The target is an archease domain-containing protein from a Micrarchaeota archaeon. Its binding site spans a helix and the neighbouring strands and loops, with several acidic side chains around the edge.

Target sequence: MLKKSFFHFSSMYRYLEHTADELLEVQAETFSDALHDAVLGSFELIGKGENEETDFEVEVHSPTLKDLVVDLLQQVVAQCEIREVSPVGVTVLEVNEDEPMARALIRGQNAVPPNEIKAVTYHLLKVEQKEGDWHFNILFDV

The starting design was a 91-residue helical minibinder: MLEELYEELKELGADDVEEIYDLYQRFGKALRRSGDRNARLVYLALRQYLHMARKAEKEGYEDEDYERSLRSALNRAKKYIREYVEEQRRR

All structures and binding effects described here were computed, not measured. Each mutant was built on the best design so far, which I call the reference.

The first mutant changed binder arginine 68 to alanine and arginine 76 to phenylalanine, both in helix 4. Arg68 had formed a salt bridge with target Asp67 and rested on Tyr122, while Arg76 lay against target Gln74. With these changes, predicted binding improved. Ala68 still touched target Tyr122, and Phe76 spread across target Asp71, Gln74 and Gln75, so broader packing may have outweighed the lost salt bridge. This became the reference.

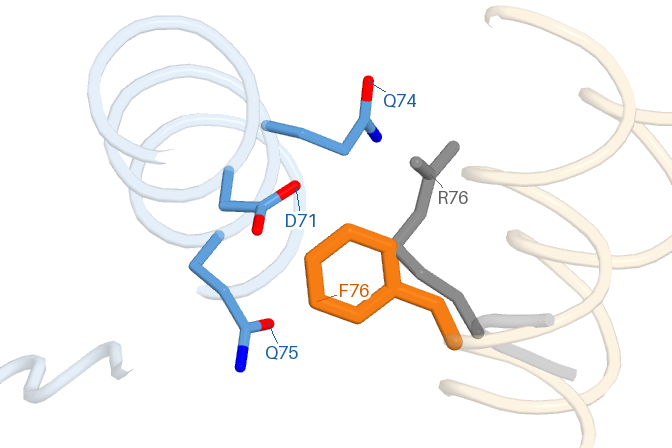
Arginine 76 to phenylalanine, with the old side chain gray, the new one orange, and target Asp71, Gln74 and Gln75 blue. The close-ups each come from a single predicted structure, whose polar contacts are dashed; the discussion ignores those that don't recur across predictions.

In helix 3, the next mutant changed lysine 55 to aspartate, lysine 58 to glutamate and glutamate 59 to aspartate. Only Lys55 had steady partners, bridging to target Asp21 and Asp141. Modelled with the target, this was seemingly a far weaker binder. No reliable pose emerged, but placing acids opposite acids plausibly turned attraction into repulsion.

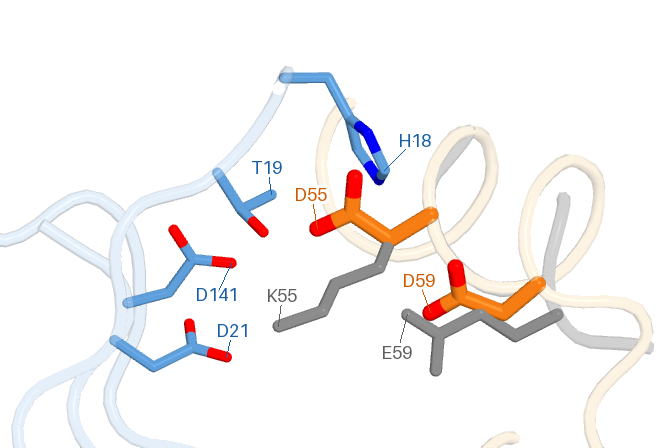
Lysine 55 to aspartate and glutamate 59 to aspartate, overlaid on the reference pose near target Asp21 and Asp141.

Histidine 51 to glutamine came with lysine 58 to tyrosine. His51, in helix 3, had nestled against target Lys118 and Asp141, hydrogen bonding to the latter; Lys58 had no steady partner. The prediction was that this mutant would bind far worse. It could not be placed with confidence, so the loss of the histidine's fit is only a possible cause.

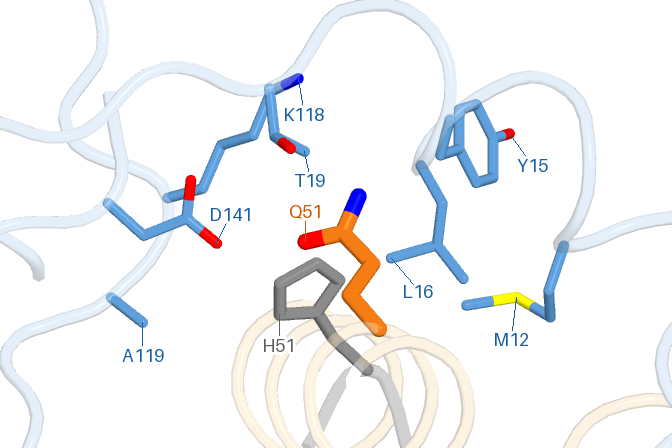
Histidine 51 to glutamine, near target Lys118, Ala119 and Asp141.

Back in helix 4, the changes were aspartate 65 to proline, serine 69 to asparagine and serine 72 to asparagine. Asp65 had touched target Tyr122 and His123, Ser69 had bonded to the Tyr122 backbone, and Ser72 only grazed the target. Together they helped computed binding greatly, giving a new reference. Pro65 kept the old contacts, Asn69 hydrogen bonded to the backbone of target Val120 and Tyr122, and Asn72 bonded to target Asp71 while resting on Tyr122. The longer amides probably reached partners that serine could not.

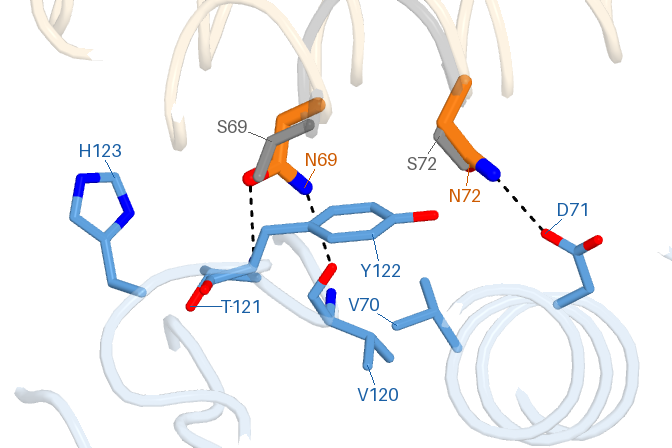
Serines 69 and 72 to asparagine, beside target Asp71, Val120, Thr121 and Tyr122.

Leucine 44 to valine, glutamine 48 to arginine and arginine 91 to glutamine followed. In helix 3, Leu44 had covered target Ala78, Glu81 and Ile82, and Gln48 had bonded to target Gln74 and the Lys118 backbone; terminal Arg91 had no steady contact. This mutant was predicted to bind more strongly and became the reference. Val44 touched only target Ala78, Arg48 bonded to target Gln74 and the Val120 backbone, and binder Arg47 gained a salt bridge to target Glu116. The smaller valine may have let its neighbours settle differently.

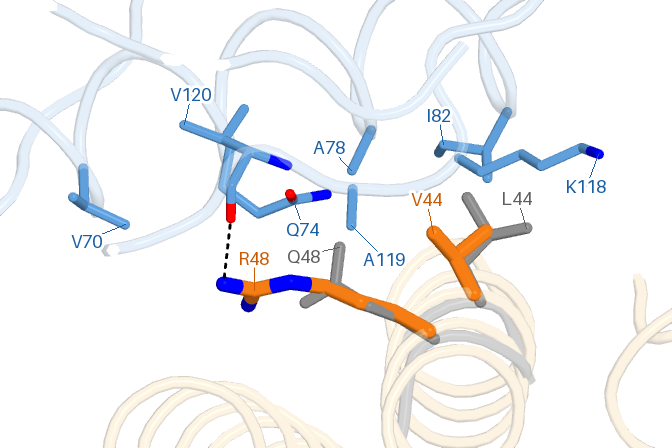
Glutamine 48 to arginine and leucine 44 to valine, with target Gln74, Ala78, Ile82 and Val120.

The next mutant changed arginine 47 to histidine, lysine 55 to tyrosine and asparagine 69 to tyrosine. Arg47 had paired with target Glu81 and Glu116, Lys55 with the target aspartates, and Asn69 with target Thr121 through His123. With these changes, predicted binding weakened sharply. There was no dependable pose, though removing positive charges that faced acids is a likely contributor.

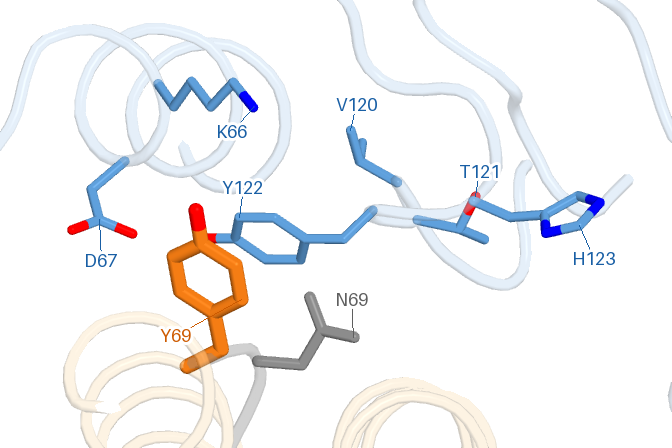
Asparagine 69 to tyrosine, near target Thr121, Tyr122 and His123.

Another combined arginine 37 to glutamate, histidine 51 to tyrosine and asparagine 69 to histidine. Arg37 had sat against target Ile82 and the like-charged Arg83, while His51 and Asn69 bonded to target Asp141 and the Tyr122 loop respectively. In the model it appeared a far weaker binder. Glu37 gained a salt bridge to target Arg83 and Tyr51 kept the histidine's contacts, but the pose shifted and His69 made no hydrogen bonds, which may have outweighed the new charge pair.

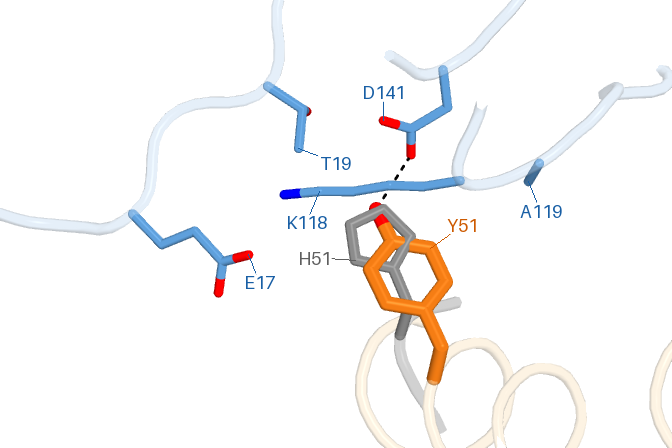
Histidine 51 to tyrosine, beside target Lys118 and Asp141.

Lysine 55 to glutamate was paired with phenylalanine 76 to leucine. Lys55 had bridged target Asp21 and Asp141, and Phe76 lay on target Asp71 and Gln74. The resulting binder was expected to bind far worse. In a shifted pose, Glu55 sat near target Asp141 and Leu76 scarcely reached target Gln74, suggesting both repulsion and poorer packing.

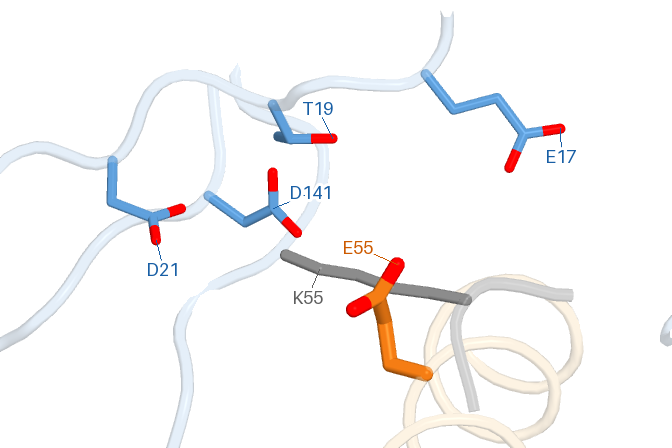
Lysine 55 to glutamate, with target Asp21 and Asp141.

Next came alanine 68 to asparagine and asparagine 72 to leucine. Both old residues had touched target Tyr122, and Asn72 hydrogen bonded to it and to target Asp71. The pair hurt computed binding badly. Both new side chains still met the tyrosine, but Leu72 lay against target Val70 and Asp71 without bonding. Covering a carboxylate with a nonpolar group may have been costly.

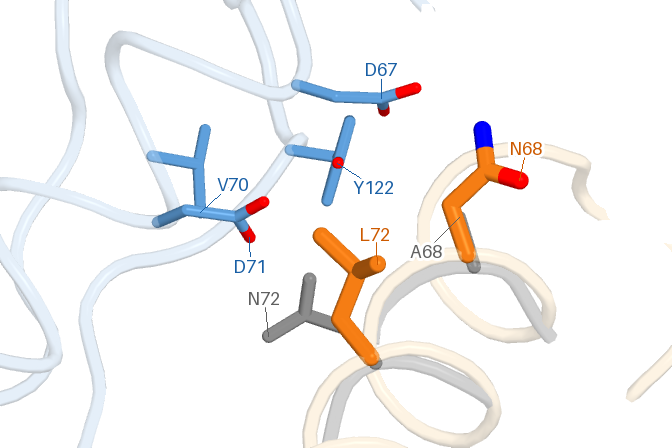
Asparagine 72 to leucine and alanine 68 to asparagine, near target Val70, Asp71 and Tyr122.

Arginine 47 to tyrosine was tried with tyrosine 80 to serine. Arg47 had bridged target Glu81 and Glu116, and Tyr80, in helix 4, had bonded to target Gln75. This mutant was predicted to bind much less strongly. Tyr47 only brushed the target, Ser80 made no steady contact, and the pose moved, perhaps because both helices had lost an anchor.

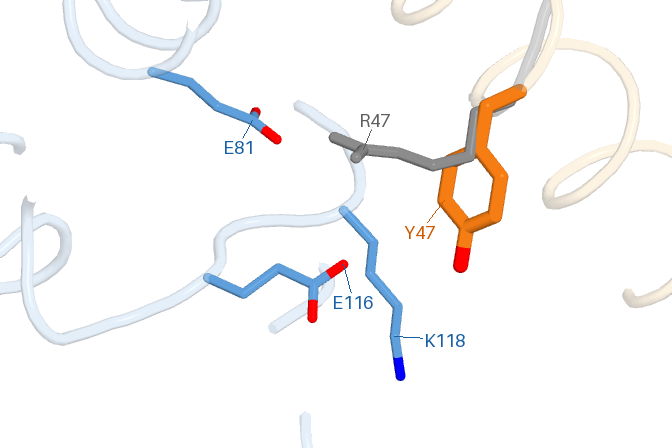
Arginine 47 to tyrosine, with target Glu81, Glu116 and Lys118.

The following mutant changed methionine 1 to glycine, arginine 32 to lysine and arginine 37 to proline. Only Arg37, early in helix 3, had steadily touched the target, at Ile82 and Arg83. With these changes, predicted binding improved, and all were carried forward. Pro37 hardly met target Ile82, and binder Arg48 lost its hydrogen bonds. Relief of repulsion from target Arg83 is a plausible reason, although the earlier mutant containing Glu37 suggests that such relief could not offset losses elsewhere.

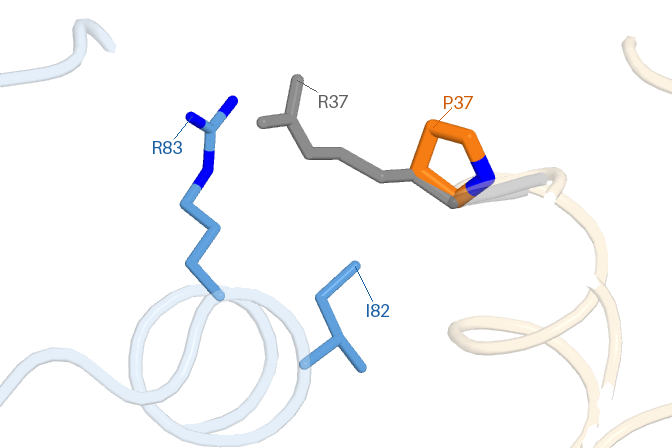
Arginine 37 to proline, beside target Ile82 and Arg83.

Glutamate 11 to aspartate, in helix 1, and alanine 14 to serine, in a loop, involved residues with no steady target contact. The modelled mutant seemed about the same as a binder, so the reference stayed. Neither new residue engaged the target, which probably explains the result.

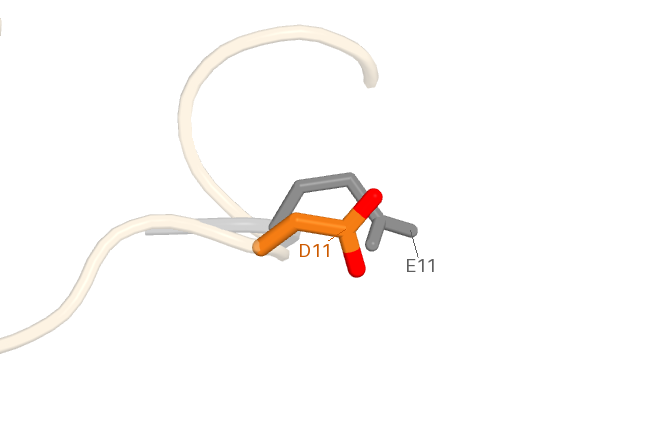
Glutamate 11 to aspartate, with no target residue close enough to draw.

Glycine 35 to aspartate accompanied arginine 48 to isoleucine. Gly35 lay in a loop without a target partner, while Arg48 now rested on target Gln74 and Ala119. The mutant was expected to bind about equally well and was not kept. Ile48 still touched target Gln74, suggesting that a positive charge was dispensable here.

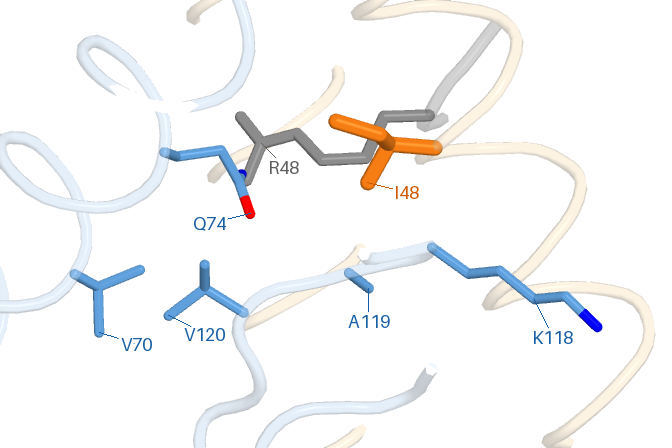
Arginine 48 to isoleucine, near target Gln74 and Ala119.

Then came arginine 48 to serine, histidine 51 to glutamate and asparagine 72 to valine. The old residues had met the target at Gln74 and Ala119, Lys118 and Asp141, and Asp71 and Tyr122, respectively. The combination hurt predicted binding severely. The pose shifted, and although Ser48 bonded to the backbone of target Lys118, Glu51 faced target Asp141 and Val72 lacked the asparagine's hydrogen bonds. Repulsion and lost bonding could both have contributed.

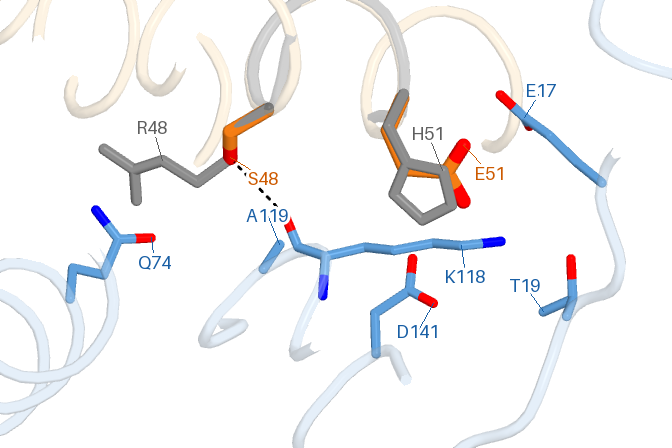
Arginine 48 to serine and histidine 51 to glutamate near target Gln74, Lys118 and Asp141, with the old binder overlaid on the new pose.

Valine 44 to threonine, histidine 51 to isoleucine and alanine 68 to threonine replaced residues touching target Ala78, Lys118 and Asp141, and Tyr122, respectively. By the prediction, this mutant bound much less strongly. No trustworthy pose was available to explain it, though isoleucine cannot supply the histidine's hydrogen bond.

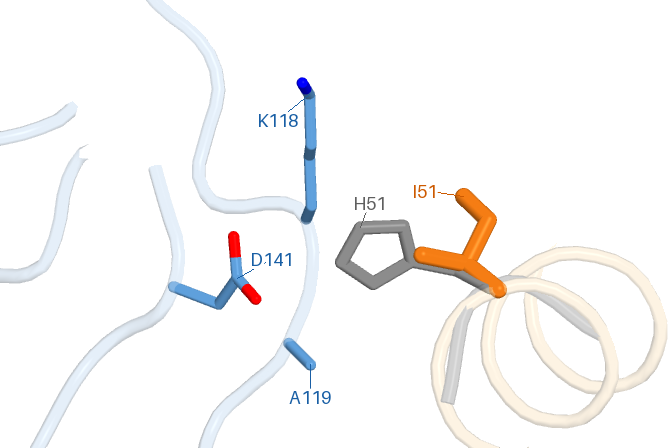
Histidine 51 to isoleucine, overlaid on the reference pose beside target Lys118, Ala119 and Asp141.

Another mutant changed methionine 52 to histidine, tyrosine 61 to leucine and arginine 82 to glutamate. Only Met52, in helix 3, had steady contacts, with target Ala119 and Thr121. With these changes, predicted binding held steady, and the reference stayed. His52 only skimmed the target in a shifted pose, while binder Arg48 gained hydrogen bonds to target Gln74, possibly in compensation.

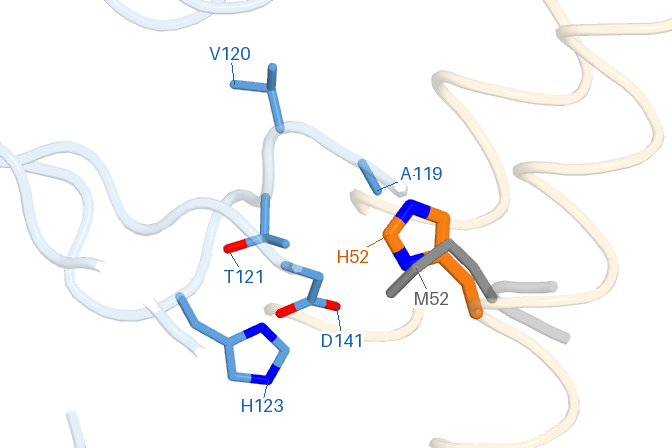
Methionine 52 to histidine, near target Ala119, Val120 and Thr121.

Glutamate 11 to aspartate returned alongside arginine 33 to glutamate and arginine 40 to lysine. Of these, only Arg40 in helix 3 had steadily touched the target, at Ile82. In the modelled complex the mutant seemed no different as a binder and was not kept. Lys40 preserved that contact, presumably because its long chain packs much like arginine's.

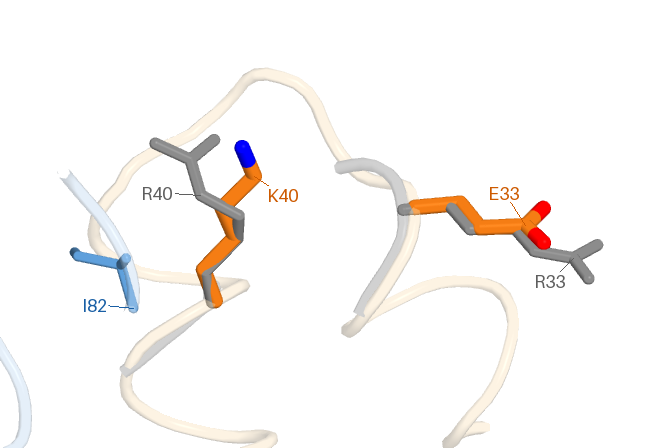
Arginine 40 to lysine and arginine 33 to glutamate, with target Ile82.

The best design overall was the reference that introduced Pro37, and it was predicted to bind far better than the start. It carried Gly1, Lys32, Pro37, Val44, Arg48, Pro65, Ala68, Asn69, Asn72, Phe76 and Gln91.

Final sequence: GLEELYEELKELGADDVEEIYDLYQRFGKALKRSGDPNARLVYVALRRYLHMARKAEKEGYEDEPYEANLRNALNFAKKYIREYVEEQRRQ

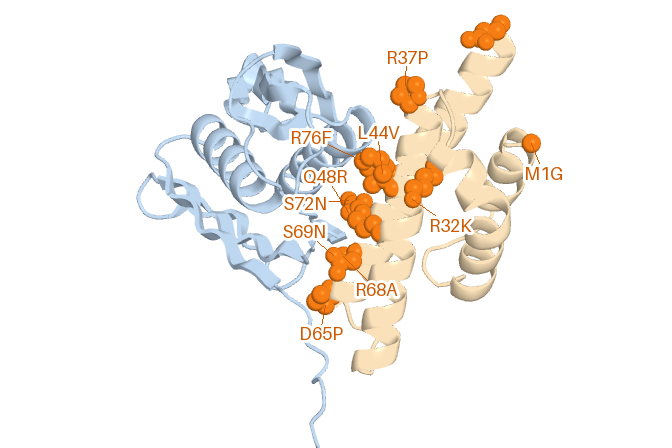
The final complex, with the target pale blue, the binder pale orange and side chains that differ from the start as orange spheres.

For this target, the predictions favored an interface carried by binder helices 3 and 4. Helix 3 offered positive charges and a hydrogen bond to the target's acids: Arg47 to Glu81, His51 to Asp141, Lys55 to Asp21 and Asp141, and, in the final model, Lys58 to Glu17. Nonpolar Leu41 and Val44 covered the area around target Ala78. In helix 4, the favored set was asparagines at 69 and 72, bonding to the target's Tyr122 loop and Asp71, compact residues at 65 and 68, and aromatics at 76 and 80 against target Gln74 and Gln75. Binder positions 40, 48 and 52 tolerated some substitution.

Because the changes came in groups, each residue's share remains an inference. Still, the predictions argued against acids at binder positions 51 and 55, against replacing His51, Arg47 or the two asparagines, and more tentatively against a positive charge beside target Arg83.